# Fitting an antibody to a TumE family protein

The target is a toxin-antitoxin system protein of the TumE family from Spirosoma, possibly a single domain of it.

Target sequence: MKLRIEFIDESVLYTNEYITSTIRKYAFQWQTASDSWLVRWDNVPHFPKIASFPHHRHDYRTGQEVVTDSFDVVLIDVLIYIGDQLQKA

Starting antibody Fv: VH: DVQLVESGGGLVQPGGSRKLSCAASGFKDQFDYLHWVRQAPEKGLEWVAYIRDGGGSKYYADTVKGRFTISRDNPKNTLFLQMTSLRSEDTAMYYCARREEDFERDFDGMDVWGAGTTVTVSS VL: DIQLTQSPASLAVSLGQRVTISCRASESVDSNGDSYLQWYQQKPGQPPKLLIYAASKLESGVPARFSGSGSGTDFSLNIHPVEEDDIAMYFCQQTYGLPFTFGGGTKLEIK

The site spans target strands carrying N16, Y18, K25, A27, Q29 and R40, and loops carrying W37, P45, H46, F47, F53, Y60 and E65. HC and LC mark the binder's heavy and light chains, each numbered sequentially. All structures and outcomes here come from computation, not experiment. Each design is compared with the reference, the best so far, which is initially the starting antibody.

## 1. HC E101V/F103V

In CDR-H3, HC E101 forms a salt bridge with target R40, while HC F103 lies against target N16, Y18, K25, Y26, A27 and V44. The change seems to hurt predicted binding. No reliable placement emerges. Valine offers neither the charge nor the broad ring, and either loss could be responsible.

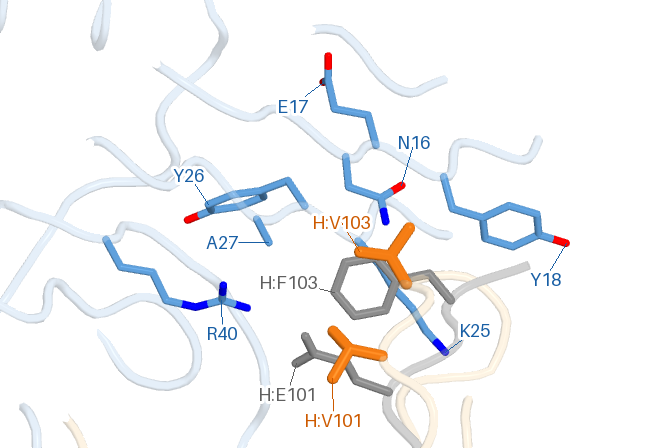
HC E101V/F103V near target Y18, K25 and R40, with old side chains gray, new ones orange and target residues blue. Only one of the repeated predictions is pictured each time, with dashes for its possible hydrogen bonds; a bond that most other predictions lack is treated as absent in the text.

## 2. HC D53Y/E104D/D106R and LC Y96H

HC D53 touches target W37, HC E104 meets target Y18, and HC D106 pairs with target K25. LC Y96 rests on target P45 and F53 and shares a backbone hydrogen bond with H46. Predicted binding is impaired. The model cannot settle on a pose. Arginine facing a lysine is one plausible cause among several.

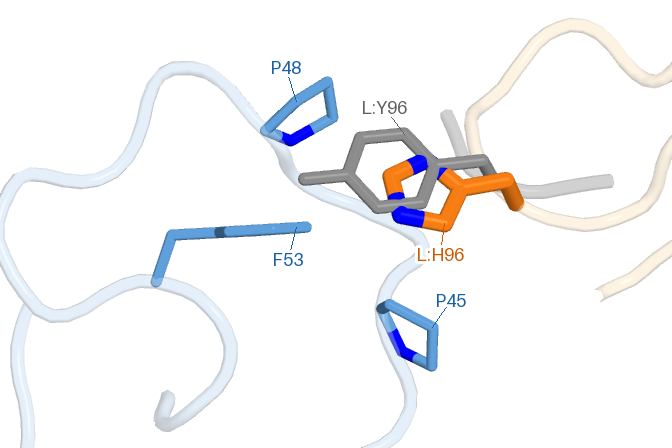
LC Y96H beside target P45, P48 and F53.

## 3. HC E101Y/D106Q

These HC acids form salt bridges with target R40 and K25, respectively. This variant is expected to bind worse. Its position on the target is uncertain. Both replacements can hydrogen-bond, but losing both charges together may cost too much.

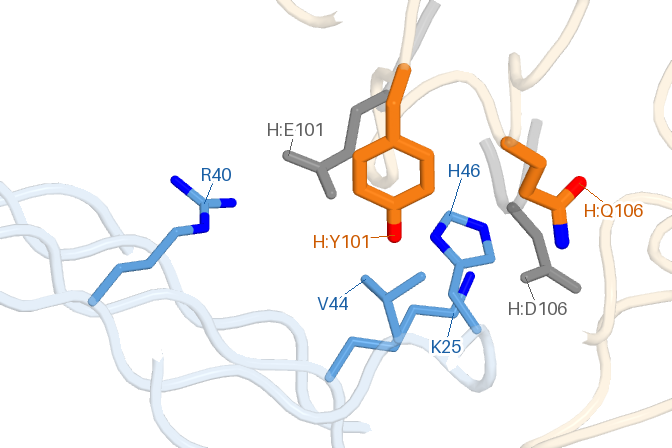
HC E101Y/D106Q with target K25, R40, V44 and H46.

## 4. HC Y59R/E104F

HC Y59, in CDR-H2, leans on target F47 and E65 and hydrogen-bonds to the latter. HC E104 contacts target Y18 through packing and a backbone hydrogen bond. On this prediction, the edits would weaken binding. Arginine might seem suited to E65, but no dependable pose supports that pairing.

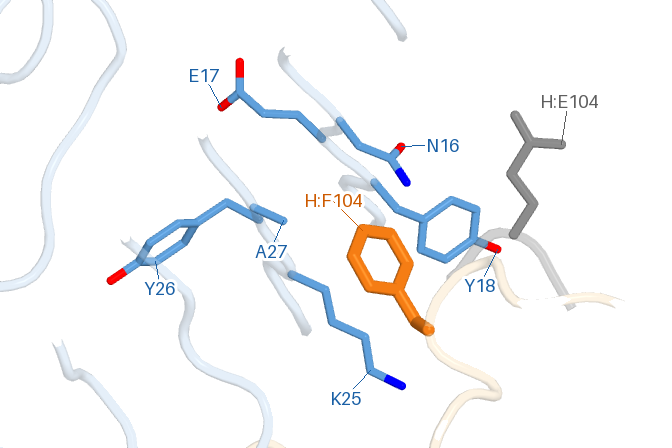
HC E104F overlaid on the reference's pose, near target N16, E17 and Y18.

## 5. LC Y96L/F100Y

In CDR-L3, LC Y96 engages target P45, H46 and F53, and LC F100 sits against H46. The variant is predicted to bind about as well, so the reference stays. Both new residues only graze target H46, which also loses HC Y33 and R99. HC F31 picks up target T15, N16 and A27, perhaps compensating.

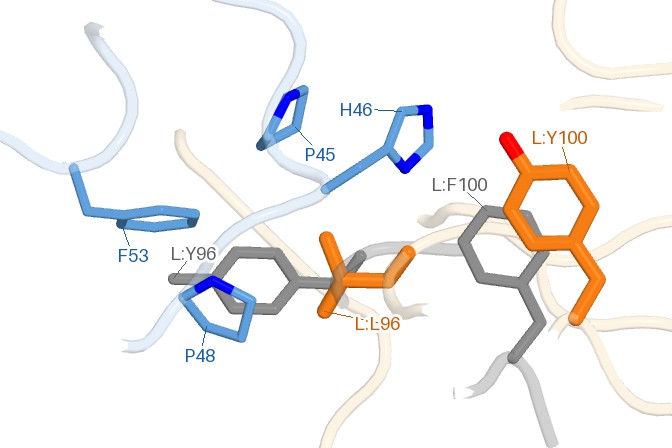
LC Y96L/F100Y around target P45, H46 and F53.

## 6. HC Y59F/F103L and LC S31G/L98I

HC Y59 contacts target F47 and E65, and HC F103 covers the strands around target Y26. LC S31 touches target P45, while LC L98 packs against target H46 and F47 and bonds to the H46 backbone. In this binder, the edits reduce predicted binding. The pose is unresolved. Each edit is modest, but a lost hydroxyl, a lost ring and altered packing may add up.

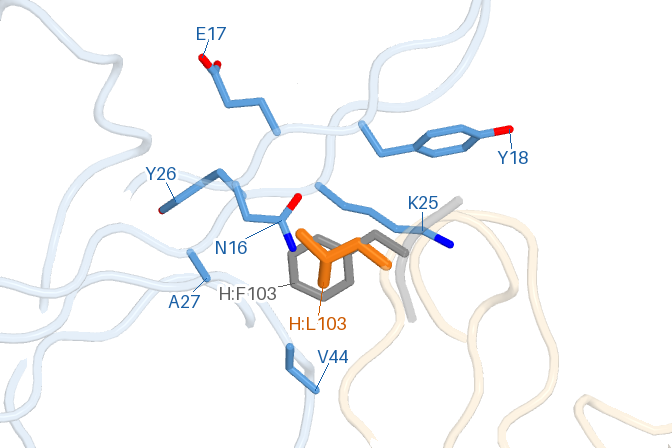
HC F103L against target Y18, K25, Y26, A27 and V44.

## 7. HC Y59H/E104W

HC Y59 again starts against target F47 and E65, and HC E104 against target Y18. The change seems to hurt modelled binding. No trustworthy complex results. As in design 4, a bulky aromatic at HC 104 may fit poorly, though HC 59 changes both times too.

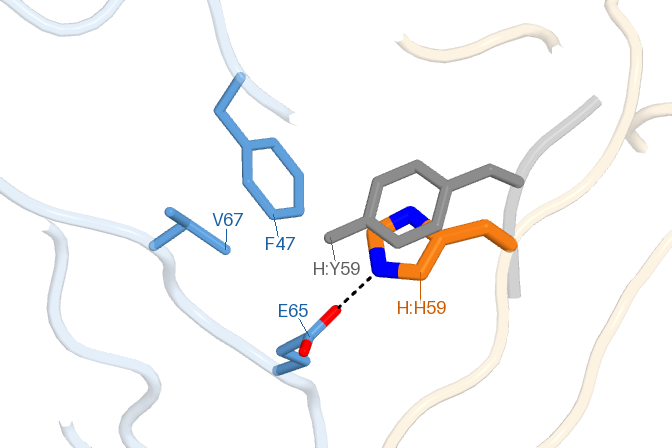
HC Y59H near target F47, E65 and V67.

## 8. HC F103H and LC N32M

HC F103 spreads across the target strands, whereas LC N32, in CDR-L1, only brushes target I23, R24 and N43. Binding is predicted to be impaired. The placement is unreliable. Valine, leucine and now histidine at HC 103 all accompany losses, suggesting a need for a large nonpolar ring, although none is tested alone.

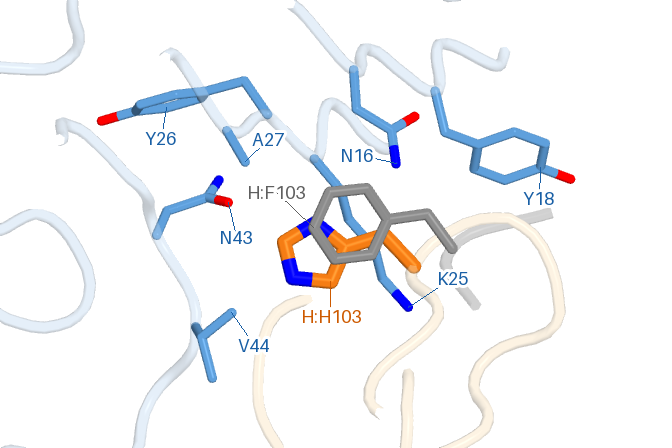
HC F103H among target N16, Y18, K25, Y26 and A27.

## 9. HC R99Y/E104F and LC D34M/T95H

HC R99 hydrogen-bonds to target H46, and HC E104 contacts target Y18. LC D34 pairs with target K25, and LC T95 skims target P45 and H46. This variant comes out as a worse predicted binder. There is no firm pose to inspect. Crowding around target H46 is conceivable, and the aromatic at HC 104 recurs.

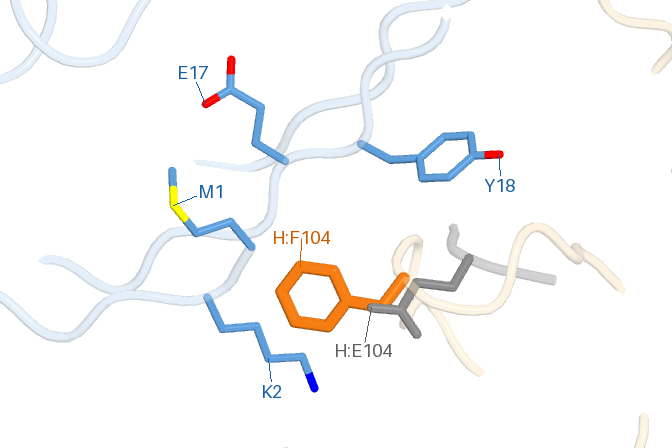
HC E104F with target M1, K2, E17 and Y18.

## 10. HC Y59L/E104D

The old contacts are HC Y59 with target F47 and E65, and HC E104 with target Y18. On this prediction, binding would be about the same, and the reference is unchanged. HC L59 makes no lasting contact, while HC D104 forms a salt bridge with target K2 and a hydrogen bond to N16. These may offset the lost tyrosine, which evidently is not indispensable.

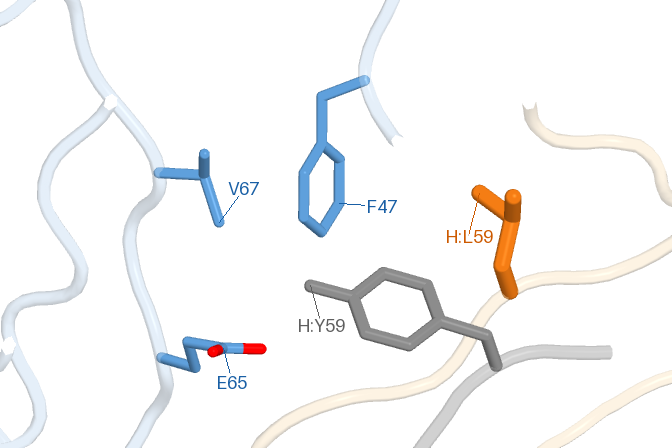
HC Y59L facing target F47, E65 and V67.

## 11. HC R99E and LC L98P

Both old residues hold target H46: HC R99 by a hydrogen bond, and LC L98 by a backbone bond and packing that extends to F47. The variant is predicted to bind worse. Its docking is uncertain. Proline lacks a backbone NH and restricts the loop, which could disturb this grip, but the charge reversal may also contribute.

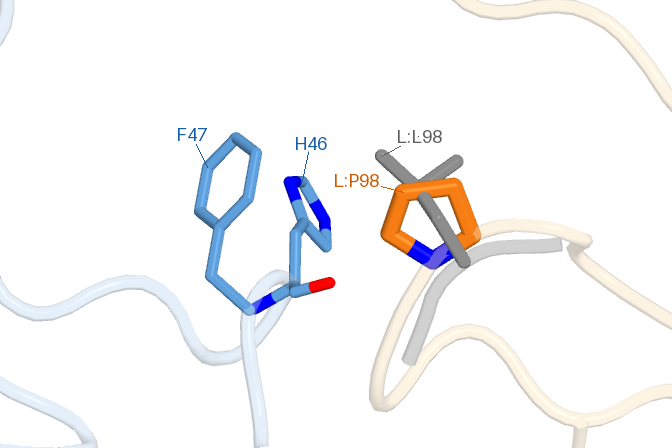
LC L98P overlaid on the reference's pose, beside target H46 and F47.

## 12. HC F31W and LC Y96F

HC F31, in CDR-H1, rests on target Q29, and LC Y96 engages target P45, H46 and F53. In this binder, the edits barely alter predicted binding and are not kept. The larger HC W31 also reaches target Y14 and A27. LC F96 retains P45 and F53 but loses the backbone bond to H46. Gains and losses appear to cancel.

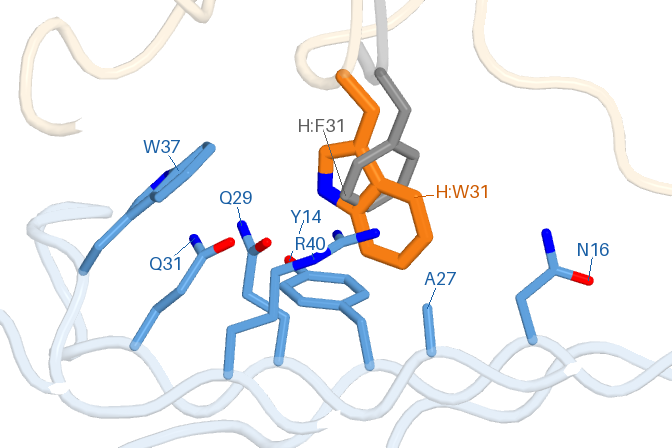
HC F31W near target Y14, A27, Q29 and W37.

## 13. HC G56P and LC D34S

HC G56, in CDR-H2, lies just within reach of target Y60 and E65. LC D34 forms a salt bridge with target K25. The change seems to help predicted binding greatly, and this design becomes the reference.

HC P56 packs against target Y60, and LC S34 hydrogen-bonds to K25. Target W37 gains hydrogen bonds from HC Q30 and the HC G54 backbone, plus packing from HC F31, although HC Y33 and R99 lose their hold on target H46. Proline may brace the loop while adding nonpolar surface, but the two edits' shares cannot be separated.

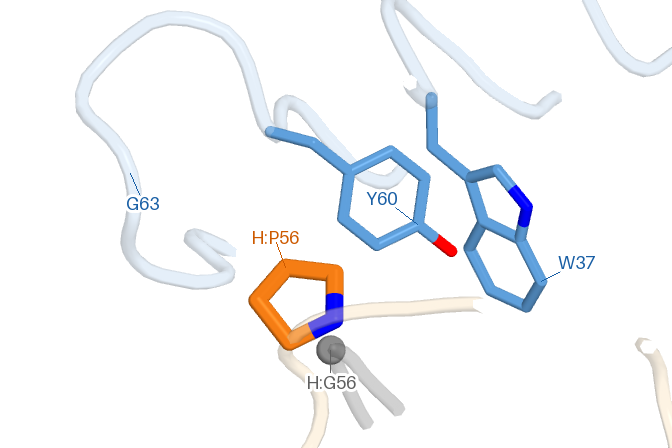
HC G56P beside target W37, Y60 and G63.

## 14. HC D106L and LC T95G

In the new reference, HC D106 pairs with target K25, and LC T95 makes a backbone hydrogen bond to target H46. Predicted binding is severely impaired. No convincing pose remains. Losing the remaining acid at K25 or loosening CDR-L3 might matter in this background, but the contacts cannot say.

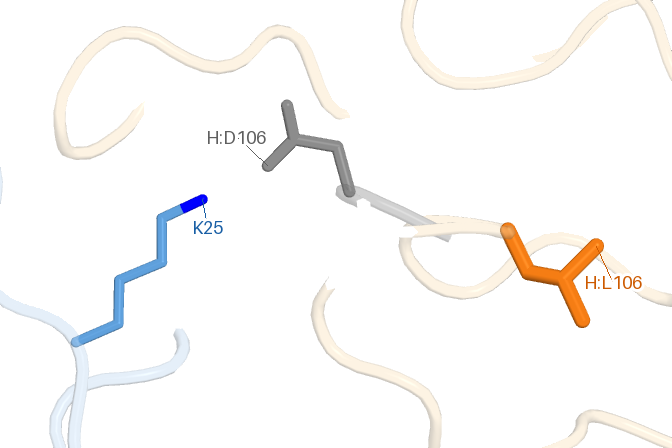
HC D106L overlaid on the reference's pose, next to target K25.

## 15. HC R52V/S57H

HC R52 lies against target W37, close to the like-charged R40, and HC S57 hydrogen-bonds to target E65. This variant is expected to bind far worse. The model finds no secure placement. Any relief from repulsion may be outweighed by losing arginine's contact with the indole ring, or by histidine crowding the serine's space.

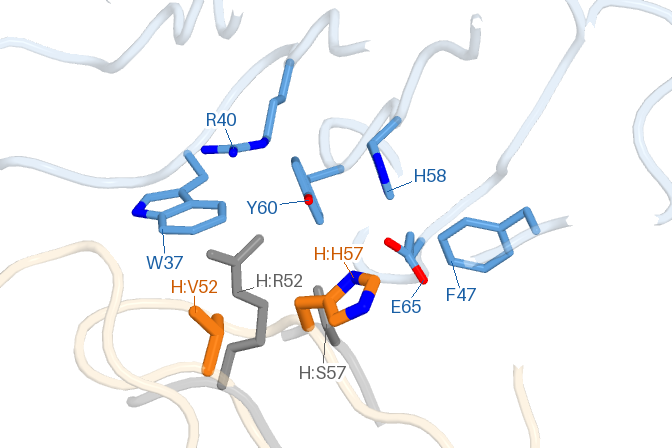
HC R52V/S57H among target W37, R40, Y60 and E65.

## 16. HC D53H/R99Q/D106L and LC Y96Q

HC D53 now has no stable target contact, HC R99 grazes target H46, and HC D106 pairs with target K25. LC Y96 packs on target F53 and bonds to the H46 backbone. On this prediction, binding would be stronger, and all the edits enter the reference.

HC L106 settles against target Y18 and I23, and LC Q96 against P45 and F53. HC H53 and Q99 add little directly. HC E101 regains its salt bridge with target R40, and HC Y33 returns to H46. Nonpolar packing may replace the charge pair at HC 106, so D106L does not inevitably bring the loss seen in design 14.

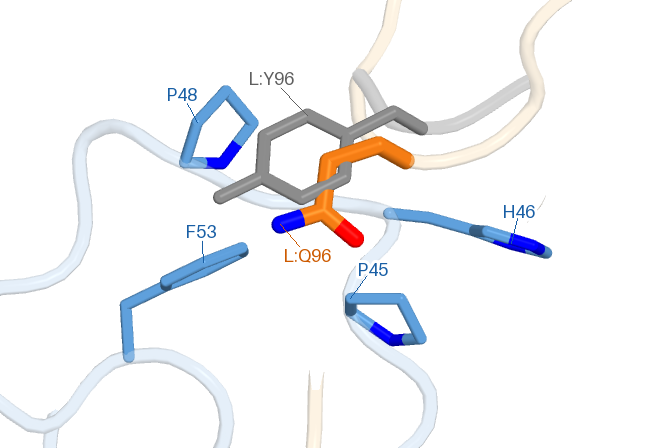
LC Y96Q near target P45, H46 and F53.

## 17. HC F107L and LC T95G

HC F107 has no persistent target contact, and LC T95 only skims target P45 and H46. The variant is predicted to bind better and becomes the reference. Neither new residue adds a contact. LC S34 recovers its hydrogen bond to target K25, while HC F31 loses target Y14. The contacts do not explain the gain well, and loop shape may be involved. Both edits of design 14 now sit in an improved binder, so context appears to matter.

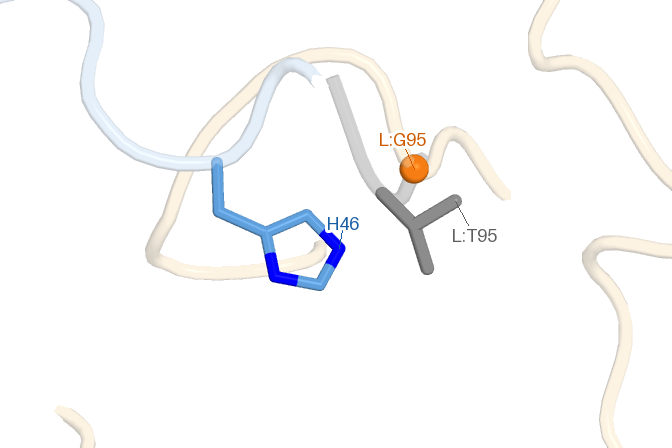
LC T95G next to target H46.

## What this target wants

Design 17 is the best overall, with a confidently modelled interface and far better predicted binding than the start. It carries HC D53H/G56P/R99Q/D106L/F107L and LC D34S/T95G/Y96Q.

Final antibody: VH: DVQLVESGGGLVQPGGSRKLSCAASGFKDQFDYLHWVRQAPEKGLEWVAYIRHGGPSKYYADTVKGRFTISRDNPKNTLFLQMTSLRSEDTAMYYCARQEEDFERLLDGMDVWGAGTTVTVSS VL: DIQLTQSPASLAVSLGQRVTISCRASESVDSNGSSYLQWYQQKPGQPPKLLIYAASKLESGVPARFSGSGSGTDFSLNIHPVEEDDIAMYFCQQGQGLPFTFGGGTKLEIK

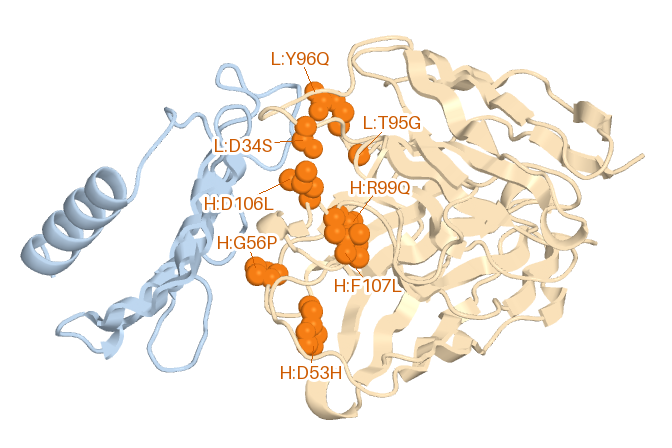
The final complex, with the target pale blue, the binder pale orange and changed side chains as orange spheres.

On the target strands, the predictions favor phenylalanine at HC 103, an acid at HC 101 for target R40, and an acid at HC 104. Target K25 needs no salt bridge in the final model: LC S34 and Y36 supply hydrogen bonds, while a nonpolar HC L106 packs against it, Y18 and I23.

Around target W37 and Y60, they favor proline at HC 56 and the long arginine at HC 52, with small, polar HC S57 bonding to target E65. Target H46 is held by the aromatic HC Y33, HC Y50 and LC F100, and by the backbone and side chain of LC L98. LC 96 need not be aromatic.

The predictions argue against replacing HC F103, E101 or LC L98, changing HC R52 and S57 together, or putting bulky aromatics at HC 104. Every edit was tried in company, so these preferences are inferences that may shift with the surrounding residues.